The target was a DUF3850 domain-containing protein from an unclassified Caudoviricetes virus.

Target sequence: MLTLNIKEKYLLPILDGDKTFEIREKRDRNFHVGQYICLKHTASEVVNHKNVIINTMLIIKIKYITNYAQKPDYVVFSFDKVGDVMTELEEIKHD

Starting nanobody, numbered sequentially along the chain: QVQLVESGGGLVQAGGSLRLSCAASGFTLRLFSTYWYRQAPGKEREWVAAIEPLGGSTRYADSVKGRFTISRDNAKNTVYLQMNSLKPEDTAVYYCNVKLHRFGKPPEDYWGQGTQVTVSA

The two are predicted to dock like this:
């Protein structure tokens, strides 16, 4: 499943239901209708005196995609939200 | 260390209102789902309300829908439960809970010590 990083300010309208689309540069990725994508917001936090990474994740499913009137290599896709938003902890690797 | 401290419980007559607080320290509540649970004497602990991380979408048990409101004040790192139109069956110890998912591990639960709510007829 493809994961796309997203800043909090762009994720919030999606969680509110106001924003049902994303604009993305394709790069080496292949976007298509019916694709499941994980939108991931990442933050650093201290939990129980440990440094951890906190991932807030939302699964979306692409409904429609177009590159009309976009910069080269950019696409716009609409989506449905799949399930509830989730928070996951990652331990920070110690070197 | 993660700490959750509930407050605002008390004795209230049926039809009355109370506002519970859950103050967190050692982590940022905004980044996690936060839940209210309650446990009445002789019963199992039951879910009451939830608020999602970041945007704060809310969900409620059918038994409290329309009467209770969960909210979050990110500046105070505190989650609230506004309880209106209280009924004797709302009598319980109310607990604040945060659930954490860890890659490859069972979810962790953090609980407060609870606050007593008593609703008299």
């Amino acid at each position: 499943m493809l994961t796309l990083n997203i800043k909090e300010k762009y994720l919030l309208p999606i969680l509110d239901g106001d924003k049902t689309f994303e604009i993305r540069e394709k790069r080496d990725r292949n976007f298509h209708v019916g694709q499941y994508i994980c939108l991931k917001h990442t933050a650093s936090e201290v939990v129980n005196h440990k440094n951890v990474i906190i991932n807030t994740m939302l699964i979306i499913k692409i409904k429609y995609i177009t590159n009309y009137a976009q910069k080269p290599d950019y696409v716009v896709f609409s989506f449905d939200k799949v399930g509830d938003v989730m928070t996951e902890l990652e331990e920070i690797k110690h070197d | 260390q993660v700490q959750l401290v509930e407050s605002g419980g008390g004795l209230v007559q049926a039809g009355g209102s109370l506002r519970l607080s859950c103050a967190a320290s050692g982590f940022t509540l905004r980044l996690f789902s936060t839940y209210w649970y309650r446990q009445a004497p002789g019963k199992e602990r039951e879910w009451v309300a939830a608020i999602e991380p970041l945007g704060g979408s809310t969900r409620y048990a059918d038994s409290v829908k329309g009467r209770f409101t969960i909210s979050r004040d990110n500046a105070k790192n505190t989650v609230y439960l506004q309880m209106n139109s209280l009924k004797p069956e709302d009598t319980a110890v109310y607990y604040c809970n945060v659930k954490l998912h860890r890659f490859g591990k069972p979810p962790e639960d953090y609980w407060g010590q609870g606050t007593q709510v008593t609703v008299s007829a």

All structures and binding changes here were computed predictions, not measurements.

The first design made Leu54→Asn in the binder's CDR2, where leucine had packed against the target's Glu8, Leu15, His41 and Thr56. The mutation was predicted to weaken affinity relative to the starting nanobody, and the model could not place the variant reliably. A polar amide was probably a poor substitute for a hydrophobic side chain nestled between a target helix and neighbouring strands.

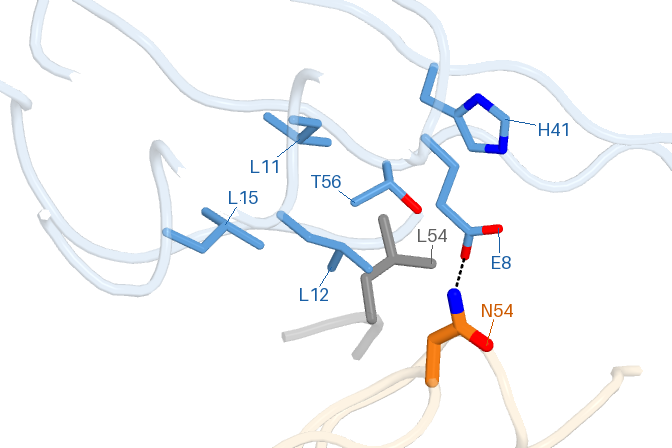
Leu54→Asn near the target's Glu8, Leu15, His41 and Thr56, with the old side chain in gray, the new one in orange and target residues in blue. Only one of the repeated predictions is pictured each time, with dashes for its possible hydrogen bonds; only those that persist from model to model count as bonds in the text.

Phe32→Tyr changed a CDR1 ring that had rested on the target's Ile54, Thr87 and Leu89. The predicted effect on binding was an improvement, and this became the best design so far. Tyrosine kept the contacts with Ile54 and Leu89, gave up Thr87, and both packed against and hydrogen-bonded to the target's Glu45. Adding a polar bond while preserving the ring's packing likely outweighed the loss of backbone hydrogen bonds at the binder's Gln1 and Leu31.

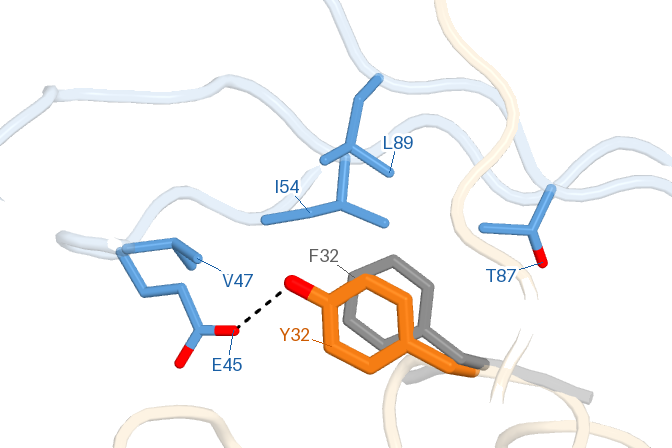
Phe32→Tyr with the target's Glu45, Ile54, Thr87 and Leu89.

His101→Leu altered a CDR3 residue whose backbone had hydrogen-bonded to that of the target's Leu89. The variant was expected to come out level with the best design so far and was not kept. Leucine made the same bond, suggesting that the main chain mattered more here than the side chain.

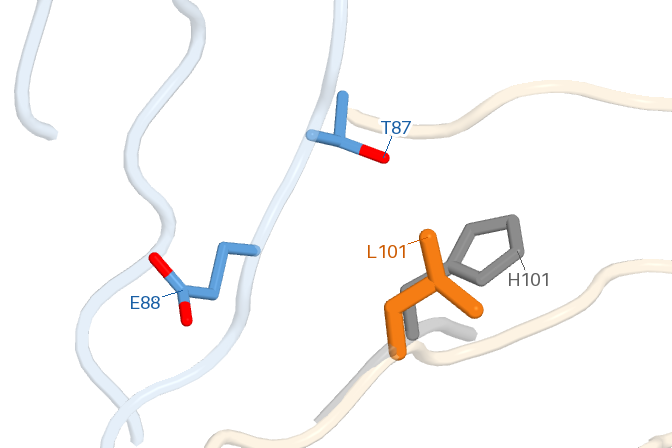
His101→Leu beside the target's Thr87 and Glu88.

The next design combined Thr28→His, Leu54→Gln, His101→Tyr and Phe103→His. The binder's Thr28 had hydrogen-bonded to the target's Glu45, and its Leu54 had packed on Glu8, His41 and Thr56. His101 and Phe103 had both paired with the backbone of the target's Leu89, with Phe103 also lying against Glu88. Predicted binding was far weaker than for the best design so far, and no dependable pose emerged. An amide at position 54 echoed the earlier asparagine, but the loss could not be assigned to one mutation.

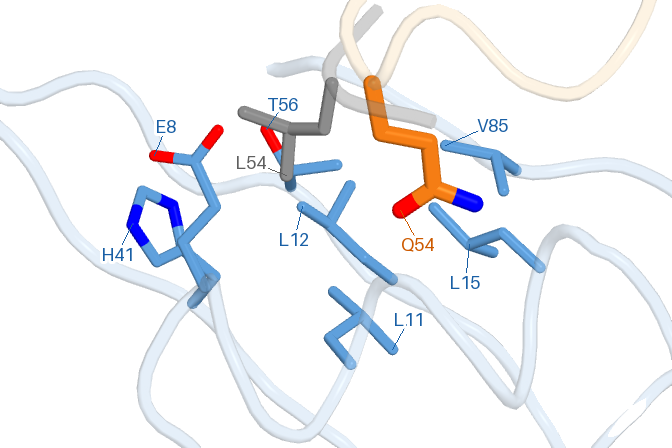
Leu54→Gln, laid onto the earlier design's pose, near the target's Glu8, Leu15, His41 and Thr56.

Pro53→Ala replaced a CDR2 proline that had leaned on the target's Val85. The mutation was predicted to leave affinity essentially as it was, and was set aside. Alanine only grazed the target's Thr87, and the binder's Tyr32 lost its packing on Leu89. Neither proline's rigidity nor its contact appeared essential.

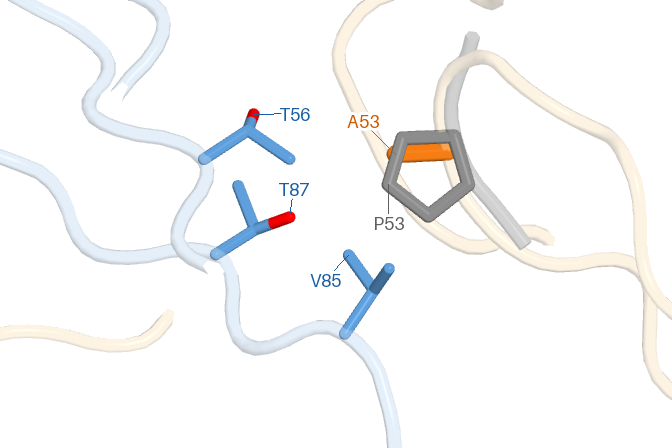
Pro53→Ala with the target's Thr56, Val85 and Thr87.

Phe103→Gly removed the CDR3 ring that had packed on the target's Glu88, at a residue also bonded to the Leu89 backbone. Judged against the best design so far, the computed effect on binding was neutral, so phenylalanine stayed. Glycine's backbone hydrogen-bonded to Glu88 instead, while the binder's Lys105 lost its salt bridge to the target's Glu91 and Tyr32 again came off Leu89. Both the ring and that salt bridge seemed dispensable.

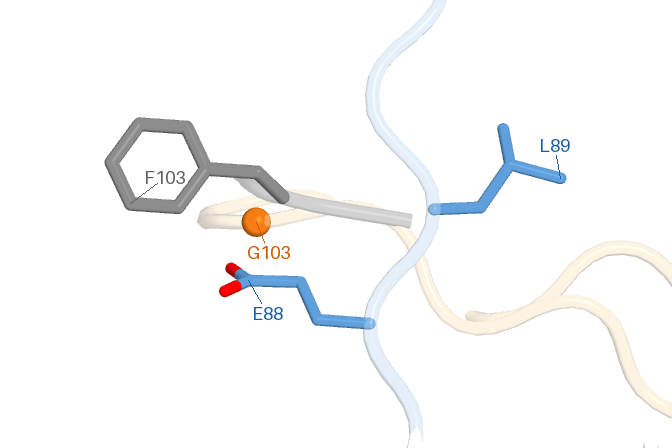
Phe103→Gly beside the target's Glu88 and Leu89.

Tyr32→Pro, Leu54→Val, Gly55→Ser and Phe103→Ile came together. Tyr32 had engaged the target's Glu45, Ile54 and Leu89, while the binder's Leu54 had packed on Glu8, His41 and Thr56. Gly55 had brushed the target's Leu12 and Leu15, and Phe103 had held Glu88 and Leu89. This design was expected to fall far behind the best design so far, and its placement was uncertain. Proline lacked tyrosine's ring and hydroxyl, and valine had less reach than leucine, so lost packing was a plausible cause, though no mutation was isolated.

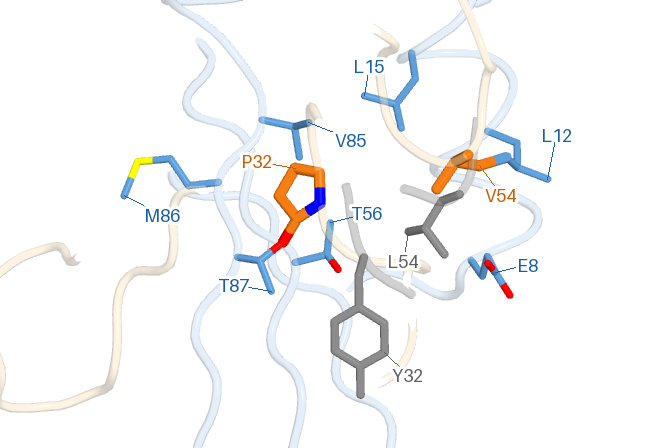
Leu54→Val and Tyr32→Pro, with target residues including Glu8, Leu15, Thr56 and Thr87.

Arg59→Tyr changed a CDR2 residue that had formed a salt bridge with the target's Asp84. Taken alone, the variant was predicted to bind about as tightly as the best design so far, and arginine was retained. Tyrosine made only glancing contact with Asp84. The salt bridge apparently added little, as is common for charge pairs that compete with water.

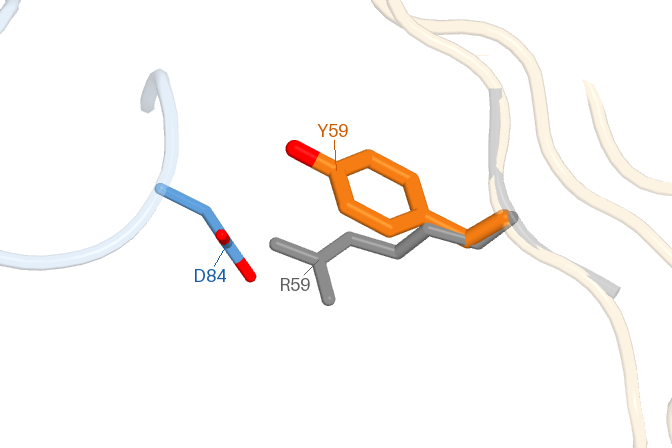
Arg59→Tyr next to the target's Asp84.

Another design carried Phe27→Tyr, Arg30→Lys, Glu52→Gly and Phe103→Pro. Phe27 had lightly touched the target's Glu45 and Val47, and Arg30 had formed a salt bridge with Glu8. Glu52 had sat near the target's like-charged Asp84, and Phe103 had contacted Glu88 and Leu89. The set was predicted to weaken affinity greatly, and the model found no convincing arrangement. Proline lacks a backbone NH and might have disturbed the pairing with Leu89, while glycine might have loosened CDR2, but these effects could not be separated.

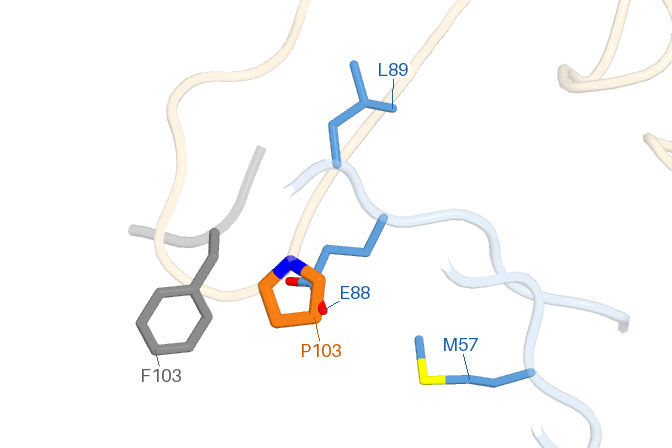
Phe103→Pro, laid onto the earlier design's pose, with the target's Met57, Glu88 and Leu89.

Gly26→Tyr, Phe27→Thr, Thr28→Gln and Arg30→Tyr all fell in CDR1. Gly26 had skimmed the target's Val46 and Val47, and Phe27 its Glu45 and Val47. Thr28 had hydrogen-bonded to Glu45, and Arg30 had paired with Glu8. The computed effect on binding was a large reduction, with no trustworthy pose. Replacing both polar anchors, along with residues that often shape this loop, may have been more than CDR1 could accommodate.

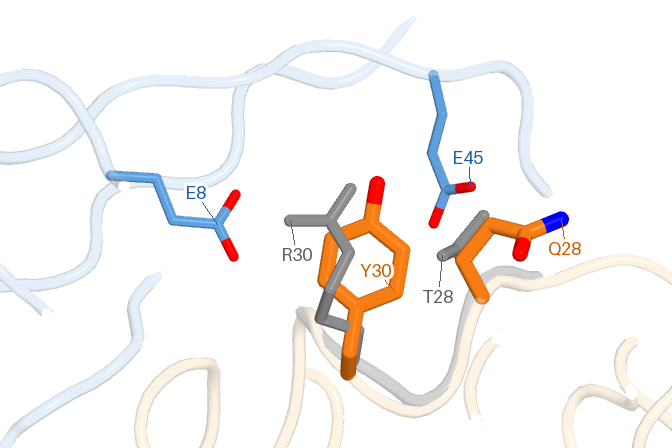
Thr28→Gln and Arg30→Tyr, laid onto the earlier design's pose, near the target's Glu8 and Glu45.

Arg30→His, Leu100→Phe, Phe103→Leu and Tyr110→Asp spanned CDR1 and CDR3. Arg30 had bridged to the target's Glu8, Leu100 had packed on Leu89, Phe103 had contacted Glu88 and Leu89, and Tyr110 had hydrogen-bonded to Asn48. The combination was expected to come out behind the best design so far. Phe100 still packed on the target's Leu89, and Leu103 kept its predecessor's contacts and added Glu90. However, His30 hardly reached Glu8, and Asp110 made no lasting contact. Losing those two polar links was a likely explanation, although neither was tested alone.

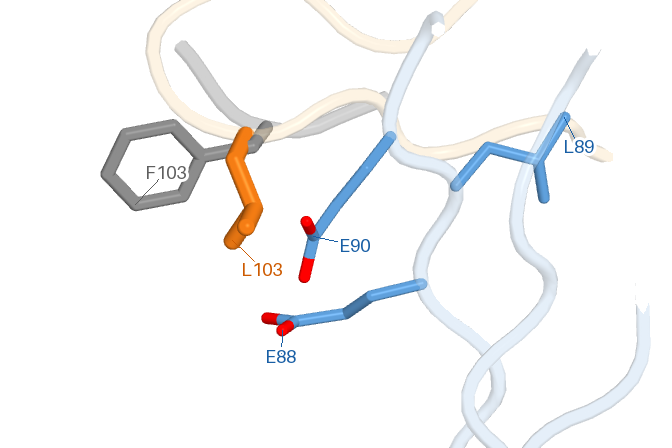
Phe103→Leu with the target's Glu88, Leu89 and Glu90.

The following design joined Pro53→Ala, Leu100→Phe, His101→Leu and Phe103→Tyr. Pro53 had rested on the target's Val85 and Leu100 on its Leu89, while His101 and Phe103 had bonded to the Leu89 backbone and Phe103 had packed on Glu88. The variant was predicted to bind more tightly than the best design so far, and all four mutations were carried forward.

Phe100 now spanned the target's Val47 and Leu89, Leu101 kept the backbone bond, and the binder's Arg102 settled against Leu89. Ala53 and Tyr103 made only faint contacts. The binder's Arg102 was also no longer close to the target's like-charged Lys50, though Lys105 lost its salt bridge to Glu91. Broader hydrophobic packing by Phe100 was a plausible contributor, since the mutations at 53 and 101 had each been neutral alone. It could not be given the credit, however, as it was never isolated and had also appeared in the preceding, lower-ranked design, where it did not pack on Val47.

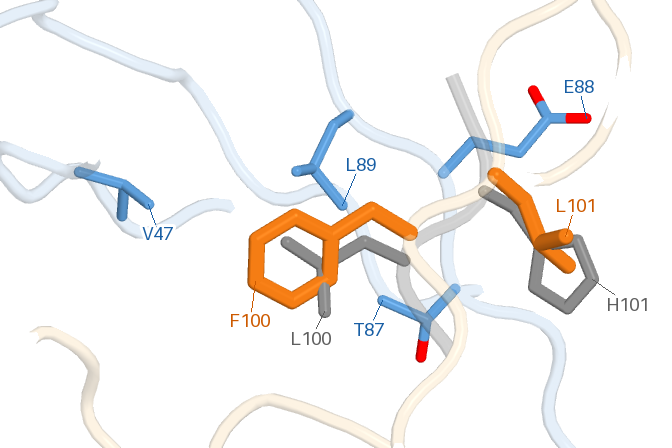
His101→Leu and Leu100→Phe with the target's Val47, Thr87, Glu88 and Leu89.

Leu31→Phe enlarged a CDR1 side chain that had packed on the target's Ala43 and Ile54. The mutation was predicted to weaken affinity and was dropped. Phenylalanine kept both contacts, reached the target's Glu45 and made a backbone hydrogen bond to Thr87. The binder's Tyr32 and Leu101 gained packing too, but its Leu54 came away from the target's His41. The larger ring may have shifted the binder out of a better fit, despite the added contacts.

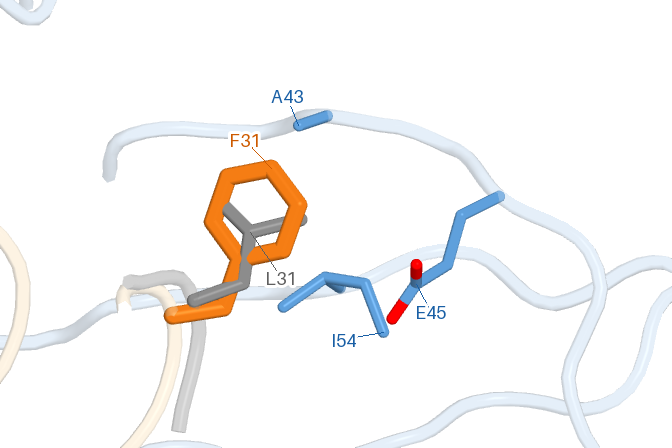
Leu31→Phe against the target's Ala43, Glu45 and Ile54.

Glu52→Leu replaced the CDR2 carboxylate that had sat close to the target's Asp84. The modelled effect on binding was an improvement, making this the best design so far. Leucine packed on both Asp84 and Val85 in that target loop. The gain probably came from removing the repulsion between two acids while supplying a nonpolar partner for valine.

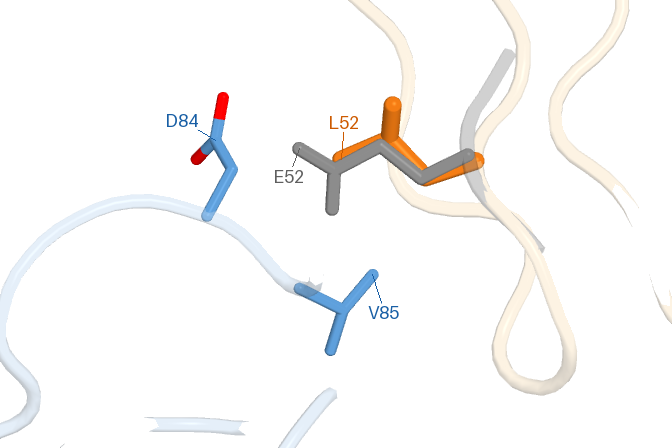
Glu52→Leu with the target's Asp84 and Val85.

Phe100→Tyr added a hydroxyl to the CDR3 ring that had lain against the target's Val47 and Leu89. The variant was expected to finish far behind the best design so far, and could not be positioned with confidence. The hydroxyl may have been crowded or buried without a partner. Unlike position 32, where tyrosine could bond to the target's Glu45, this position packed only on hydrophobic side chains.

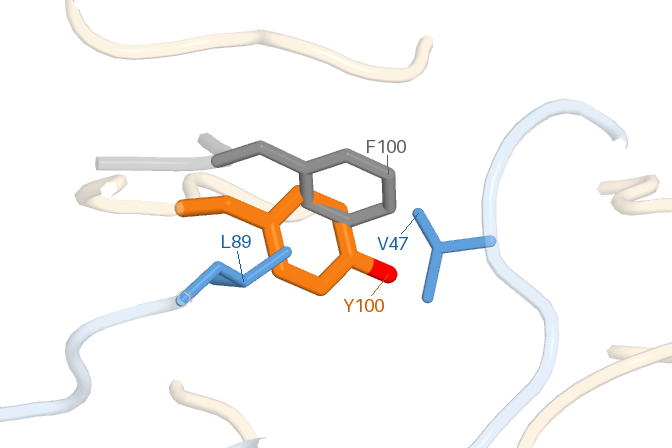
Phe100→Tyr beside the target's Val47 and Leu89.

Tyr32→Arg changed the CDR1 residue that had hydrogen-bonded to the target's Glu45 and packed on its Ile54 and Leu89. On its own, the variant was predicted to bind less tightly than the best design so far, so tyrosine stayed. Arginine formed a salt bridge with Glu45 and touched Thr87, but lost both hydrophobic contacts. The charge pair apparently could not make up for the ring's packing.

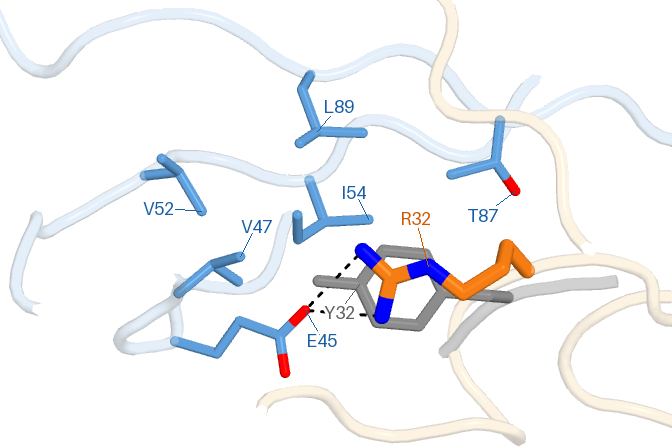
Tyr32→Arg with the target's Glu45, Ile54, Thr87 and Leu89.

Leu31→Asn put an amide where the binder's leucine had packed on the target's Ala43 and Ile54. It was predicted to weaken affinity and was not adopted. Asparagine kept Ile54 and gained a backbone hydrogen bond to Thr87, but lost Ala43. As with phenylalanine, the binder's Tyr32 moved onto Thr87 and its Leu54 lost His41. A larger and a more polar residue thus gave similar shifts, suggesting that leucine's particular shape helped seat CDR1 and CDR2 together.

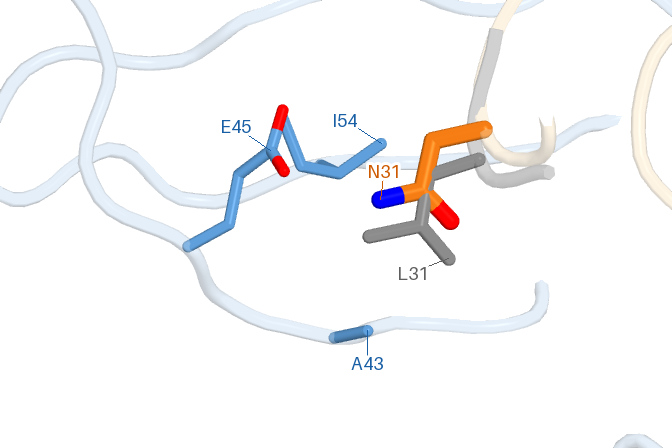
Leu31→Asn against the target's Ala43, Glu45 and Ile54.

The best design overall carried Phe32→Tyr, Glu52→Leu, Pro53→Ala, Leu100→Phe, His101→Leu and Phe103→Tyr. It was predicted to bind far better than the starting nanobody, with a confidently modelled interface.

Final sequence: QVQLVESGGGLVQAGGSLRLSCAASGFTLRLYSTYWYRQAPGKEREWVAAILALGGSTRYADSVKGRFTISRDNAKNTVYLQMNSLKPEDTAVYYCNVKFLRYGKPPEDYWGQGTQVTVSA

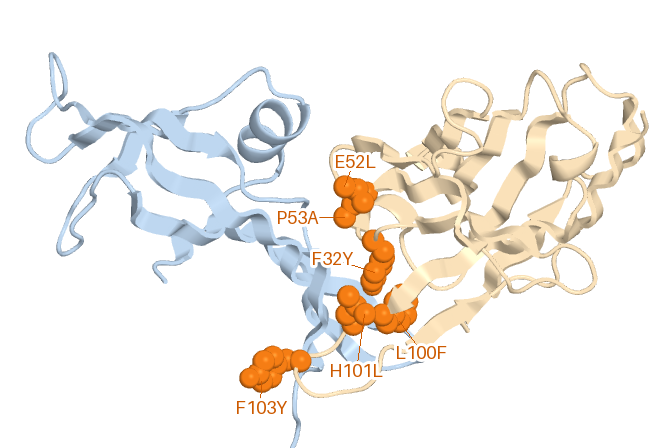
The whole final complex, with the target in pale blue, the binder in pale orange and side chains that differ from the start as orange spheres.

The predictions favored well-fitted hydrophobic side chains across the target's strands. These were leucine at binder position 31 against Ala43 and Ile54, leucine at 54 against His41 and Thr56, and phenylalanine at 100 across Val47 and Leu89. Position 32 preferred tyrosine, which combined packing on the target's Ile54 and Leu89 with a hydrogen bond to Glu45. At position 52, beside the target's Asp84 and Val85, a nonpolar residue did better than an acid.

The best design also kept polar links from the binder's Thr28, Arg30 and Tyr110 to the target's Glu45, Glu8 and Asn48, respectively. Every design that changed them fared worse in the model, though always alongside other mutations. Binder positions 53, 59, 101 and 103 each tolerated a single substitution, with 101 engaging the target's Leu89 through its backbone.

The predictions argued against amides at binder positions 31 and 54, extra bulk at 31, a hydroxyl at 100, a negative charge near the target's Asp84, and trading the aromatic packing at 32 for a salt bridge.